# Fitting a minibinder to the surface of an archaeal tetraphosphatase

How can a helix grip a surface where greasy side chains, acidic groups and exposed backbone lie side by side? Covering nonpolar atoms is generally favorable, but a polar group that gives up its water needs a new partner. The strands and loops of this site on an archaeal bis(5'-nucleosyl)-tetraphosphatase (asymmetrical) pose that problem to a 91-residue minibinder.

Target sequence: MTMNEYFLQRVMETSCGVVLVNYGTVLLLQYPQGHWDLPKGHVEGDDADRHSTMLRELEEETGIADVALLDGFEQRTEYSFRHKGKRKEKQVYWYIAETDVIEVQLSHEHRGYLWLDWDQALDTITHDETRAVVRAAQRFVQLNGRQ

Starting binder: NKEQEREIIFQAKALIAHMAEVVPFIIEKQKEAGKSDEEIREKLQKILKYYLNDIRKLFKQNGMSDELMEVFLAELRSLHEEVVEEYMNQQ

Predicted complex (target, then binder):
Amino acid sequence: MTMNEYFLQRVMETSCGVVLVNYGTVLLLQYPQGHWDLPKGHVEGDDADRHSTMLRELEEETGIADVALLDGFEQRTEYSFRHKGKRKEKQVYWYIAETDVIEVQLSHEHRGYLWLDWDQALDTITHDETRAVVRAAQRFVQLNGRQ
Amino acid sequence: NKEQEREIIFQAKALIAHMAEVVPFIIEKQKEAGKSDEEIREKLQKILKYYLNDIRKLFKQNGMSDELMEVFLAELRSLHEEVVEEYMNQQ
């Protein structure tokens, strides 16, 4: 491992997020900056694993806890940016879950939410990296015969 | 402004569409659980109240006109009734 590789590993920020499906629609949240994205949040020291991070963040952001995680789907996206002259990386691990819960209790941080069909979700998502995750999730759901 | 107004209208339409997708599945699940028509209709009214309140919050929080809000509330009620009657009469 080179010193460059070690340095990049030391500044990696990790979040976990979810493509949450409800009756053929996908949940998007409007973040404070106005963009539309999937529910996600940072890994914390008390999280047992990345699934635990995703579930905790989903409940914190939406009040939704009654979900069924779909086995066999995991995607990783990353961003890089500069902070104080240093290259930093942010990565997100993405999962799929299904829910019958329709009521969303948004955290104070979010400006709004949408349940959109797959095509509308793809059109509404701001970031290309997240859009690619939703495409992969759509295909996975179709192949596995879920909602 | 006009772009902001269009965004709120899109969100309201999405809420109405989501309700139309959810209602048939709720009816099916309730029938499978052996619920009476009266019990199912009571649950569907609670669901309607949720969507009505969510549209009101959306419009109020974004300064949308009361006149426009009432148009979307009426559309929601009308579609809810139509979908409920359609699916409650199925076997």
């Amino acid at each position: 491992m080179t010193m460059n590789e070690y340095f990049l590993q030391r500044v990696m920020e990790t979040s976990c997020g979810v493509v949450l499906v409800n009756y053929g629609t996908v949940l998007l949240l409007q973040y404070p900056q106005g963009h539309w994205d999937l529910p996600k949040g940072h890994v914390e020291g008390d999280d047992a694993d990345r699934h635990s991070t995703m579930l905790r963040e989903l409940e914190e952001e939406t009040g939704i806890a009654d979900v069924a995680l779909l086995d066999g789907f995991e995607q990783r996206t990353e961003y890089s940016f500069r902070h104080k002259g240093k290259r930093k990386e942010k990565q997100v691990y993405w999962y799929i879950a299904e829910t019958d819960v329709i009521e969303v209790q948004l955290s104070h941080e979010h400006r709004g939410y949408l349940w959109l069909d797959w095509d509308q979700a793809l059109d509404t998502i701001t970031h290309d990296e997240t859009r690619a995750v939703v495409r992969a999730a759509q295909r996975f759901v179709q192949l596995n015969g879920r909602q | 402004n006009k772009e902001q107004e269009r965004e709120i209208i899109f969100q309201a339409k999405a809420l109405i569409a989501h309700m139309a997708e959810v209602v048939p599945f709720i009816i099916e699940k309730q029938k499978e659980a052996g619920k009476s028509d009266e019990e199912i209709r009571e649950k569907l009214q609670k669901i309607l109240k949720y969507y009505l309140n969510d549209i009101r919050k959306l419009f109020k929080q974004n300064g949308m006109s009361d006149e426009l809000m009432e148009v979307f509330l009426a559309e929601l009620r009308s579609l809810h009734e139509e979908v409920v009657e359609e699916y409650m009469n199925q076997q």

All structures and binding effects here are computed, and would need experiments to confirm them. Each mutant is made from, and compared with, the best design so far, called the reference. Replacements are always in the binder.

## 1. Q11D

In which direction does Q11D shift affinity for the target? Downward; predicted affinity drops sharply.

In the reference, Q11 on the binder's first helix lies against the target's strand residues W36 and L114. The mutant cannot be placed reliably on the target, so its contacts are unknown. Aspartate is shorter than glutamine and charged, and plausibly pays a high price for shedding water beside these nonpolar side chains. Q11 stays.

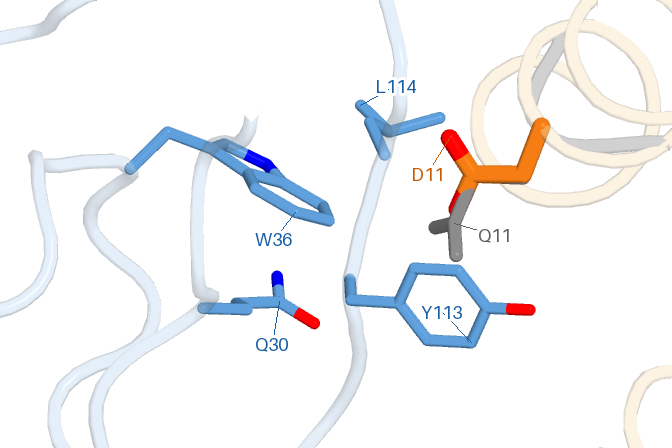
Q11D laid onto the reference pose, with the old side chain in gray, the new one in orange, and target residues Q30, W36, Y113 and L114 in blue. Here and below, any dashes link polar atoms that lie close in one sampled model; a bond that most other predictions lack is treated as absent in the text.

## 2. K29H

Does K29H damage the interface? Yes, binding is predicted to suffer.

K29, farther along the first helix, forms a salt bridge with D100 in a target loop. Histidine rests against the target's Y23 instead. Being shorter and mostly neutral, it probably cannot make up for the lost charge pair. The reference is unchanged.

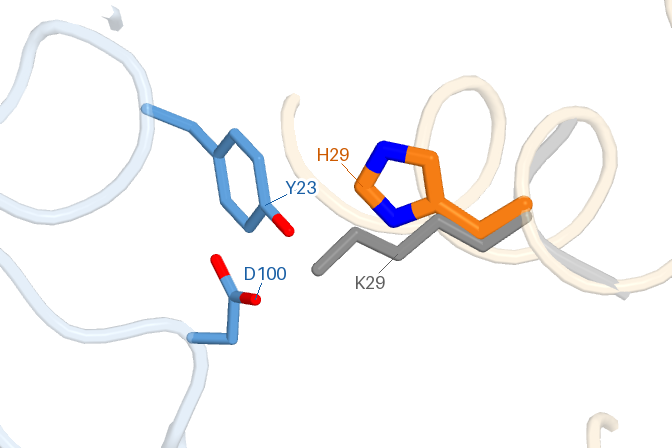
K29H with target residues Y23 and D100.

## 3. K29F and D54N

Is the mutant carrying K29F and D54N worth pursuing for binding? No, it is predicted to bind worse.

Phenylalanine also trades the salt bridge to the target's D100 for contact with its Y23. On the second helix, N54 keeps the hydrogen bond that D54 makes to the target's Y113 but no longer nestles against that residue, and the binder's L15 loses touch with it too. Either replacement could be responsible, and neither is kept.

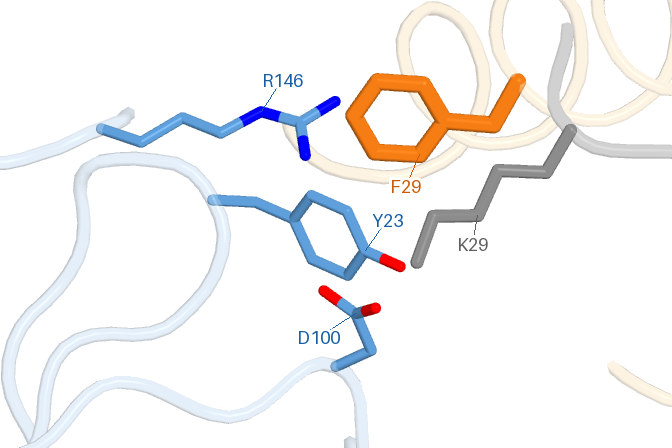
K29F with target residues Y23, D100 and R146.

## 4. Q11W and Y50F

Is the interaction likely to be reinforced by Q11W with Y50F? No, it is predicted to be severely undermined.

No dependable bound arrangement emerges. In the reference, Y50 on the second helix lies over the target's I102 and E103 and hydrogen-bonds to its Y113 and the backbone of its V104. Phenylalanine lacks the hydroxyl for such bonds, while tryptophan at position 11 may crowd the target's W36 and L114. The two effects cannot be separated, and both replacements are dropped.

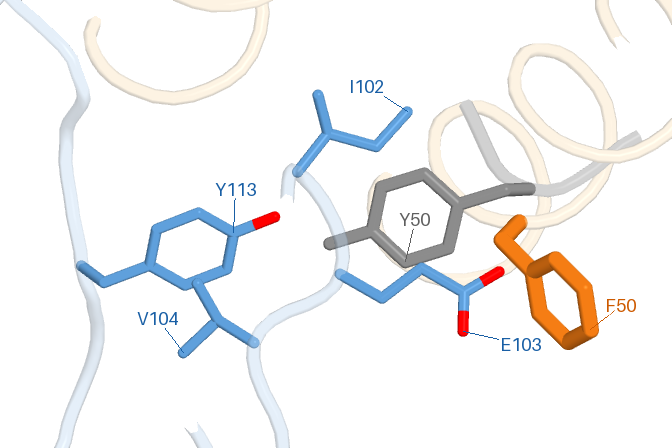
Y50F laid onto the reference pose, with target residues I102, E103, V104 and Y113.

## 5. D54H

Is D54H predicted to improve on the reference? No, the two come out roughly equal.

Like aspartate, histidine touches the target's Y113 and hydrogen-bonds to it, which suggests that position 54 does not need a negative charge. The binder's L15 loses contact with that tyrosine, and its Y50 loses the bond to the target's V104 backbone, at no evident net cost. The reference keeps D54.

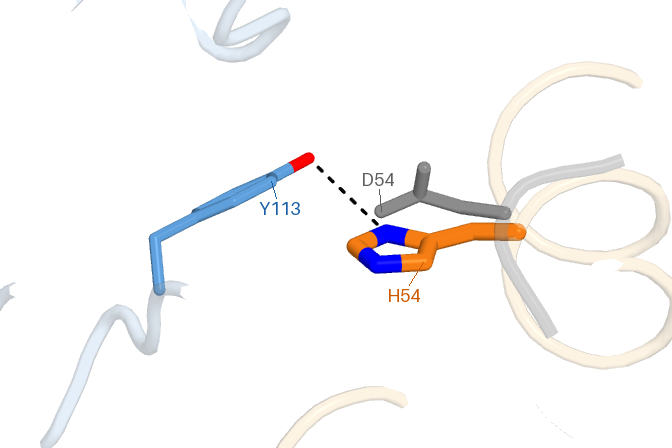
D54H with target residue Y113.

## 6. F10R and V22M

Do F10R and V22M make the binder bind better? No, computed binding is far worse.

Both positions are on the first helix. In the reference, F10 covers the target's L114 and L116, and V22 fits against its Y23 and I102. The mutant yields no trustworthy complex to inspect. Arginine may bring charge onto a greasy patch, or methionine may be too long for valine's space. Neither is carried forward.

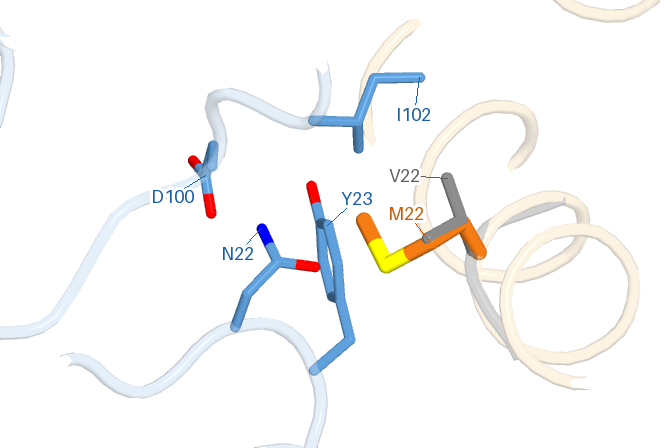
V22M laid onto the reference pose, with target residues N22, Y23, D100 and I102.

## 7. I47V

Which way does I47V move affinity? Neither way; predicted affinity is about the same.

Valine is one carbon smaller than isoleucine, yet still reaches the target's I102 from the second helix, so the extra carbon seems dispensable. The contact between the binder's L15 and the target's Y113 again disappears without an apparent penalty. I47 remains.

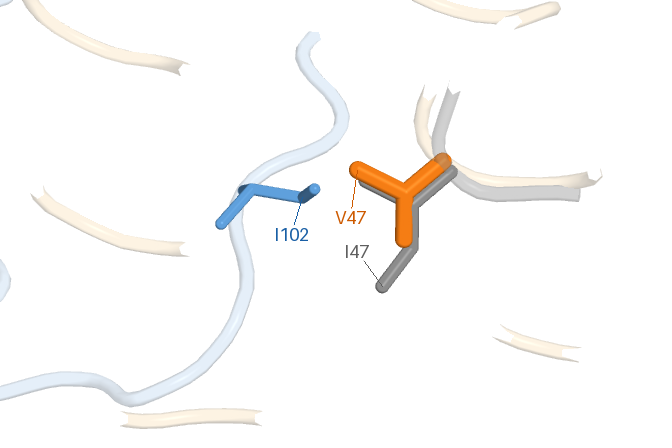
I47V with target residue I102.

## 8. F25Q

Does F25Q harm the interface? No, it is predicted to benefit binding.

F25, on the first helix, leans on the target's loop residue Y23. Glutamine preserves that contact and adds a hydrogen bond to the tyrosine's backbone. A flexible side chain with a polar tip may suit this loop better than a nonpolar ring, since it can pair with either backbone or water. The F25Q mutant becomes the reference.

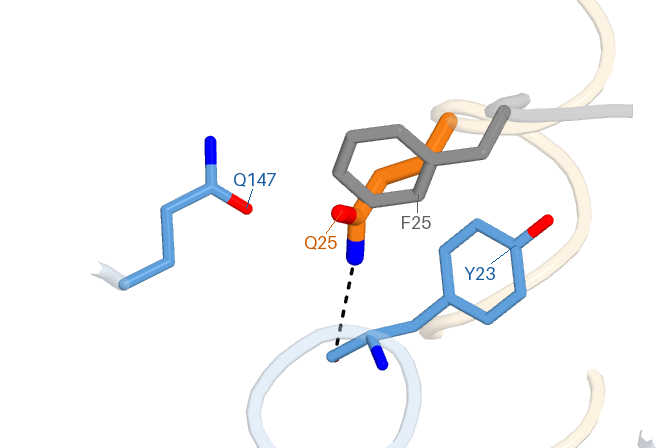
F25Q with target residues Y23 and Q147.

## 9. Q25K

Is Q25K worth pursuing? Not for binding, which is predicted to be essentially unchanged.

Lysine does what glutamine does, lying along the target's Y23 and donating a hydrogen bond to its backbone. The added positive charge appears to bring no advantage, and Q25 stays.

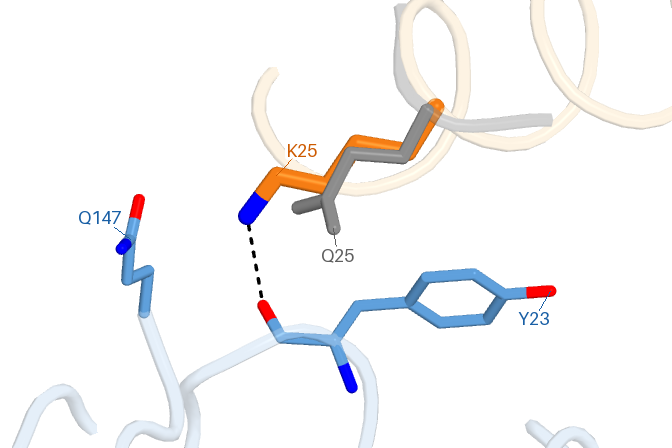
Q25K with target residues Y23 and Q147.

## 10. E21K and A74N

Are E21K and A74N likely to reinforce the interaction? Yes, the modelled interaction is stronger.

E21 on the first helix only grazes the target's Y23 and T25. Lysine does likewise and also brushes the target's D117. Position 74, on the third helix, has no lasting contact with the target before or after.

These contacts do not explain the gain. A positive charge near the target's D117 might help, but neither replacement is tested alone. Both enter the reference alongside F25Q.

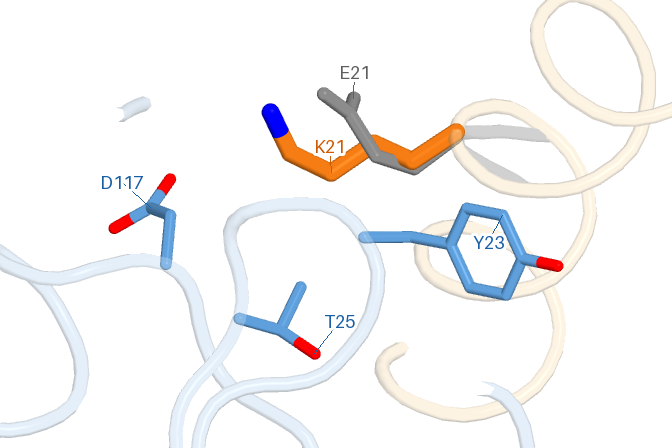
E21K with target residues Y23, T25 and D117.

## 11. Q25R and Y50D

Is the mutant with Q25R and Y50D an improvement on the reference? No, it is predicted to be a large step backward.

Here the reference's Y50 covers the target's I102 and E103 and hydrogen-bonds to its Y113 and to its backbone at I102 and V104. Aspartate gives all of this up and sets a negative charge near the target's acidic E103. R25 still touches the target's Y23 but lacks the backbone bond, and the binder's H18 loses contact with the target's I102.

Y50D looks the likelier cause, though the pairing leaves that unproven. Both are discarded.

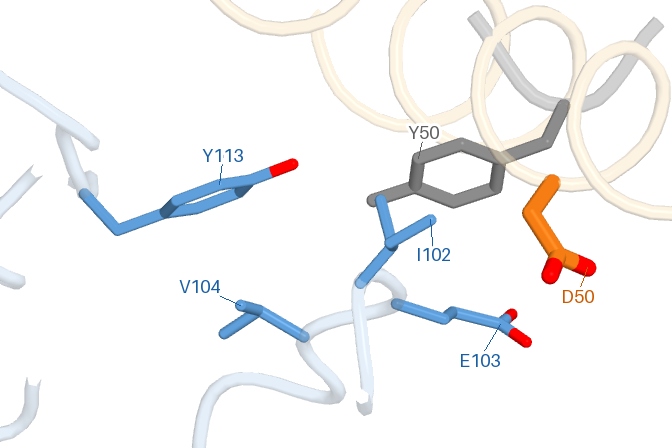
Y50D with target residues I102, E103, V104 and Y113.

## 12. L15H

Does L15H make the binder hold the target better? Yes, predicted binding goes up.

L15, on the first helix, offers only nonpolar contact to the target's Y113. Histidine retains that contact, extends it to the neighboring L114, and hydrogen-bonds to the Y113 backbone. Its ring probably suits this strand because it provides a flat surface and a bonding nitrogen together. L15H joins the reference.

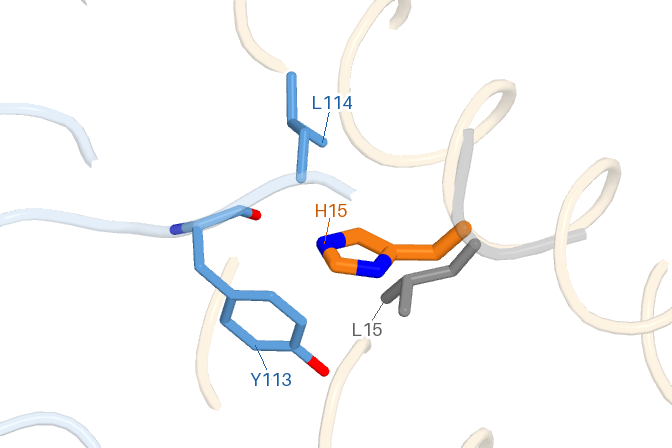
L15H with target residues Y113 and L114.

## 13. I26D and K29N

In which direction do I26D and K29N shift affinity? In neither; computed affinity stays about level.

In the reference, I26 on the first helix touches the target's Y23, whereas D26 has no steady partner. N29 gives up the salt bridge and only skims the target's Y23 and D100. The contacts do not explain why these losses cost so little, but the salt bridge is apparently not essential in every setting. The reference keeps I26 and K29.

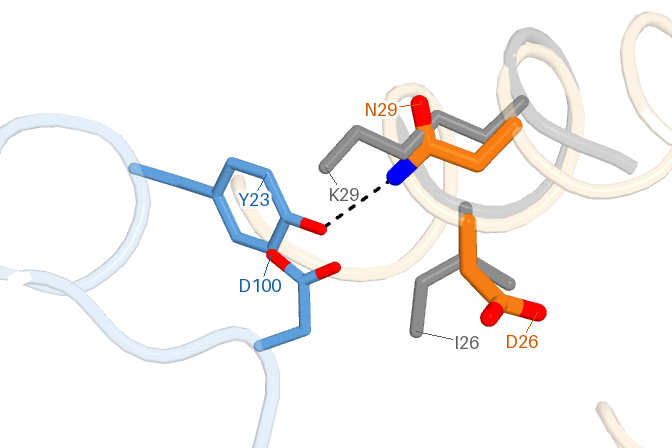
K29N and I26D with target residues Y23 and D100.

## 14. Q11L and I26F

Do Q11L and I26F damage the interface? Yes, binding is expected to suffer greatly.

L11 still meets the target's W36 and L114, while F26, despite its size, hardly reaches the target's Y23. Elsewhere, the binder's H15 loses the target's L114, and its H18 loses the target's I102. The new shapes may disturb how the first helix sits, although neither can be blamed alone. Neither is kept.

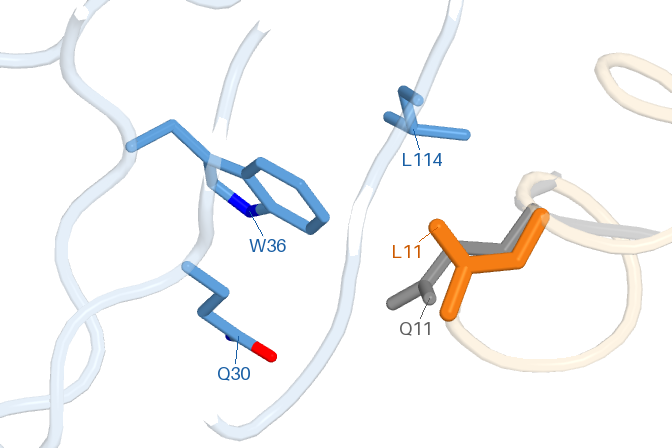
Q11L with target residues Q30, W36 and L114.

## 15. Q11H

Is Q11H worth pursuing for binding? No, modelled binding is weaker.

Histidine touches the target's W36 and L114 just as glutamine does, so the contacts leave the loss unexplained. Taken with the other mutants at position 11, it suggests a preference for glutamine's slender, flexible shape and neutral amide. Q11 is retained.

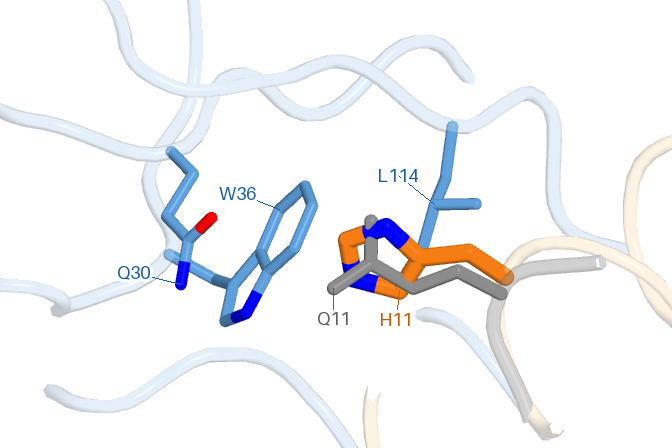
Q11H with target residues Q30, W36 and L114.

## 16. Q25E

Is Q25E likely to reinforce the interaction? No, it is predicted to leave it much as it is.

In the current reference, Q25 rests on the target's Y23 without the backbone bond seen earlier. Glutamate does the same, though the binder's I26 loses contact with that tyrosine. Since glutamate and lysine each match glutamine, a flexible polar side chain may matter more here than a particular charge or bond. Q25 stays.

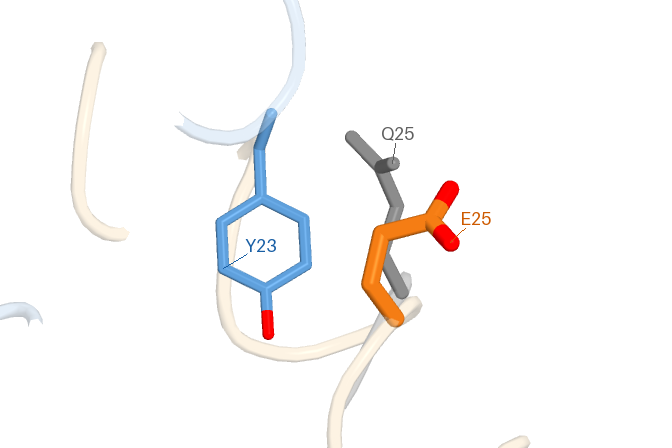
Q25E with target residue Y23.

## 17. K29L

Is K29L predicted to be an improvement on the reference? No, it is a step backward.

Leucine cannot form a salt bridge with the target's D100 and makes only glancing contact with its Y23. Like histidine and phenylalanine, it probably offers too little in exchange near an acidic loop. The small, polar asparagine is tolerated, but is tested only together with I26D. K29 remains.

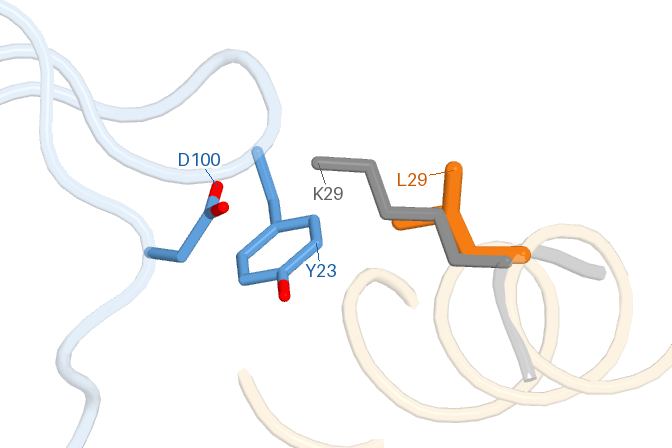
K29L with target residues Y23 and D100.

## What this target wants from a binder

The best design is the mutant from trial 12, which carries L15H, E21K, F25Q and A74N. It is predicted to bind far better than the starting design, and its interface is modelled with confidence.

Final binder: NKEQEREIIFQAKAHIAHMAKVVPQIIEKQKEAGKSDEEIREKLQKILKYYLNDIRKLFKQNGMSDELMEVFLNELRSLHEEVVEEYMNQQ

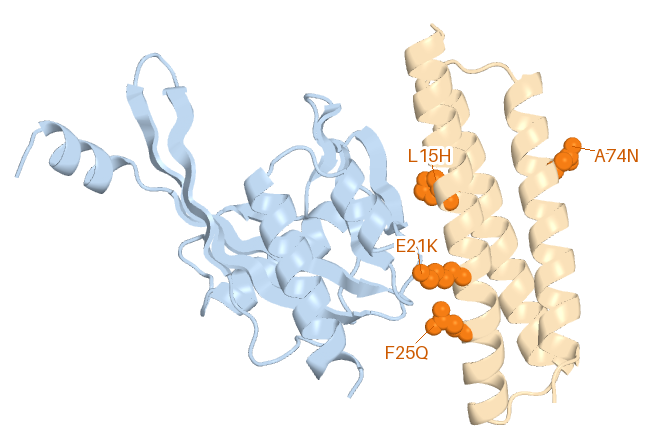
The whole final complex, with the target in pale blue, the binder in pale orange, and side chains that differ from the start as orange spheres.

The binder's first helix carries much of the interface. F10 and Q11 meet the target's L114, and Q11 also meets its W36. H18 hydrogen-bonds to the target's N22 amid its T25, I102 and W115, while V22, Q25 and I26 gather around the target's Y23. From the second helix, I47, Y50 and Y51 cover the target's I102, and Y50 and D54 bond to its Y113.

The predictions favor side chains that combine close contact with a polar group: glutamine at binder position 11, histidine at 15, a flexible polar residue at 25 and, judging from paired replacements, tyrosine at 50. Lysine is favored at 29, opposite the target's D100, although K29N with I26D does about as well. Position 47 accepts valine and position 54 accepts histidine. E21K and A74N are supported only as a pair.

The predictions disfavor aspartate or histidine at 11, and histidine or leucine at 29. With less certainty, because each comes with a second replacement, they also warn against tryptophan or leucine at 11, arginine at 10, methionine at 22, phenylalanine at 26, 29 or 50, and an acid at 50 facing the target's E103.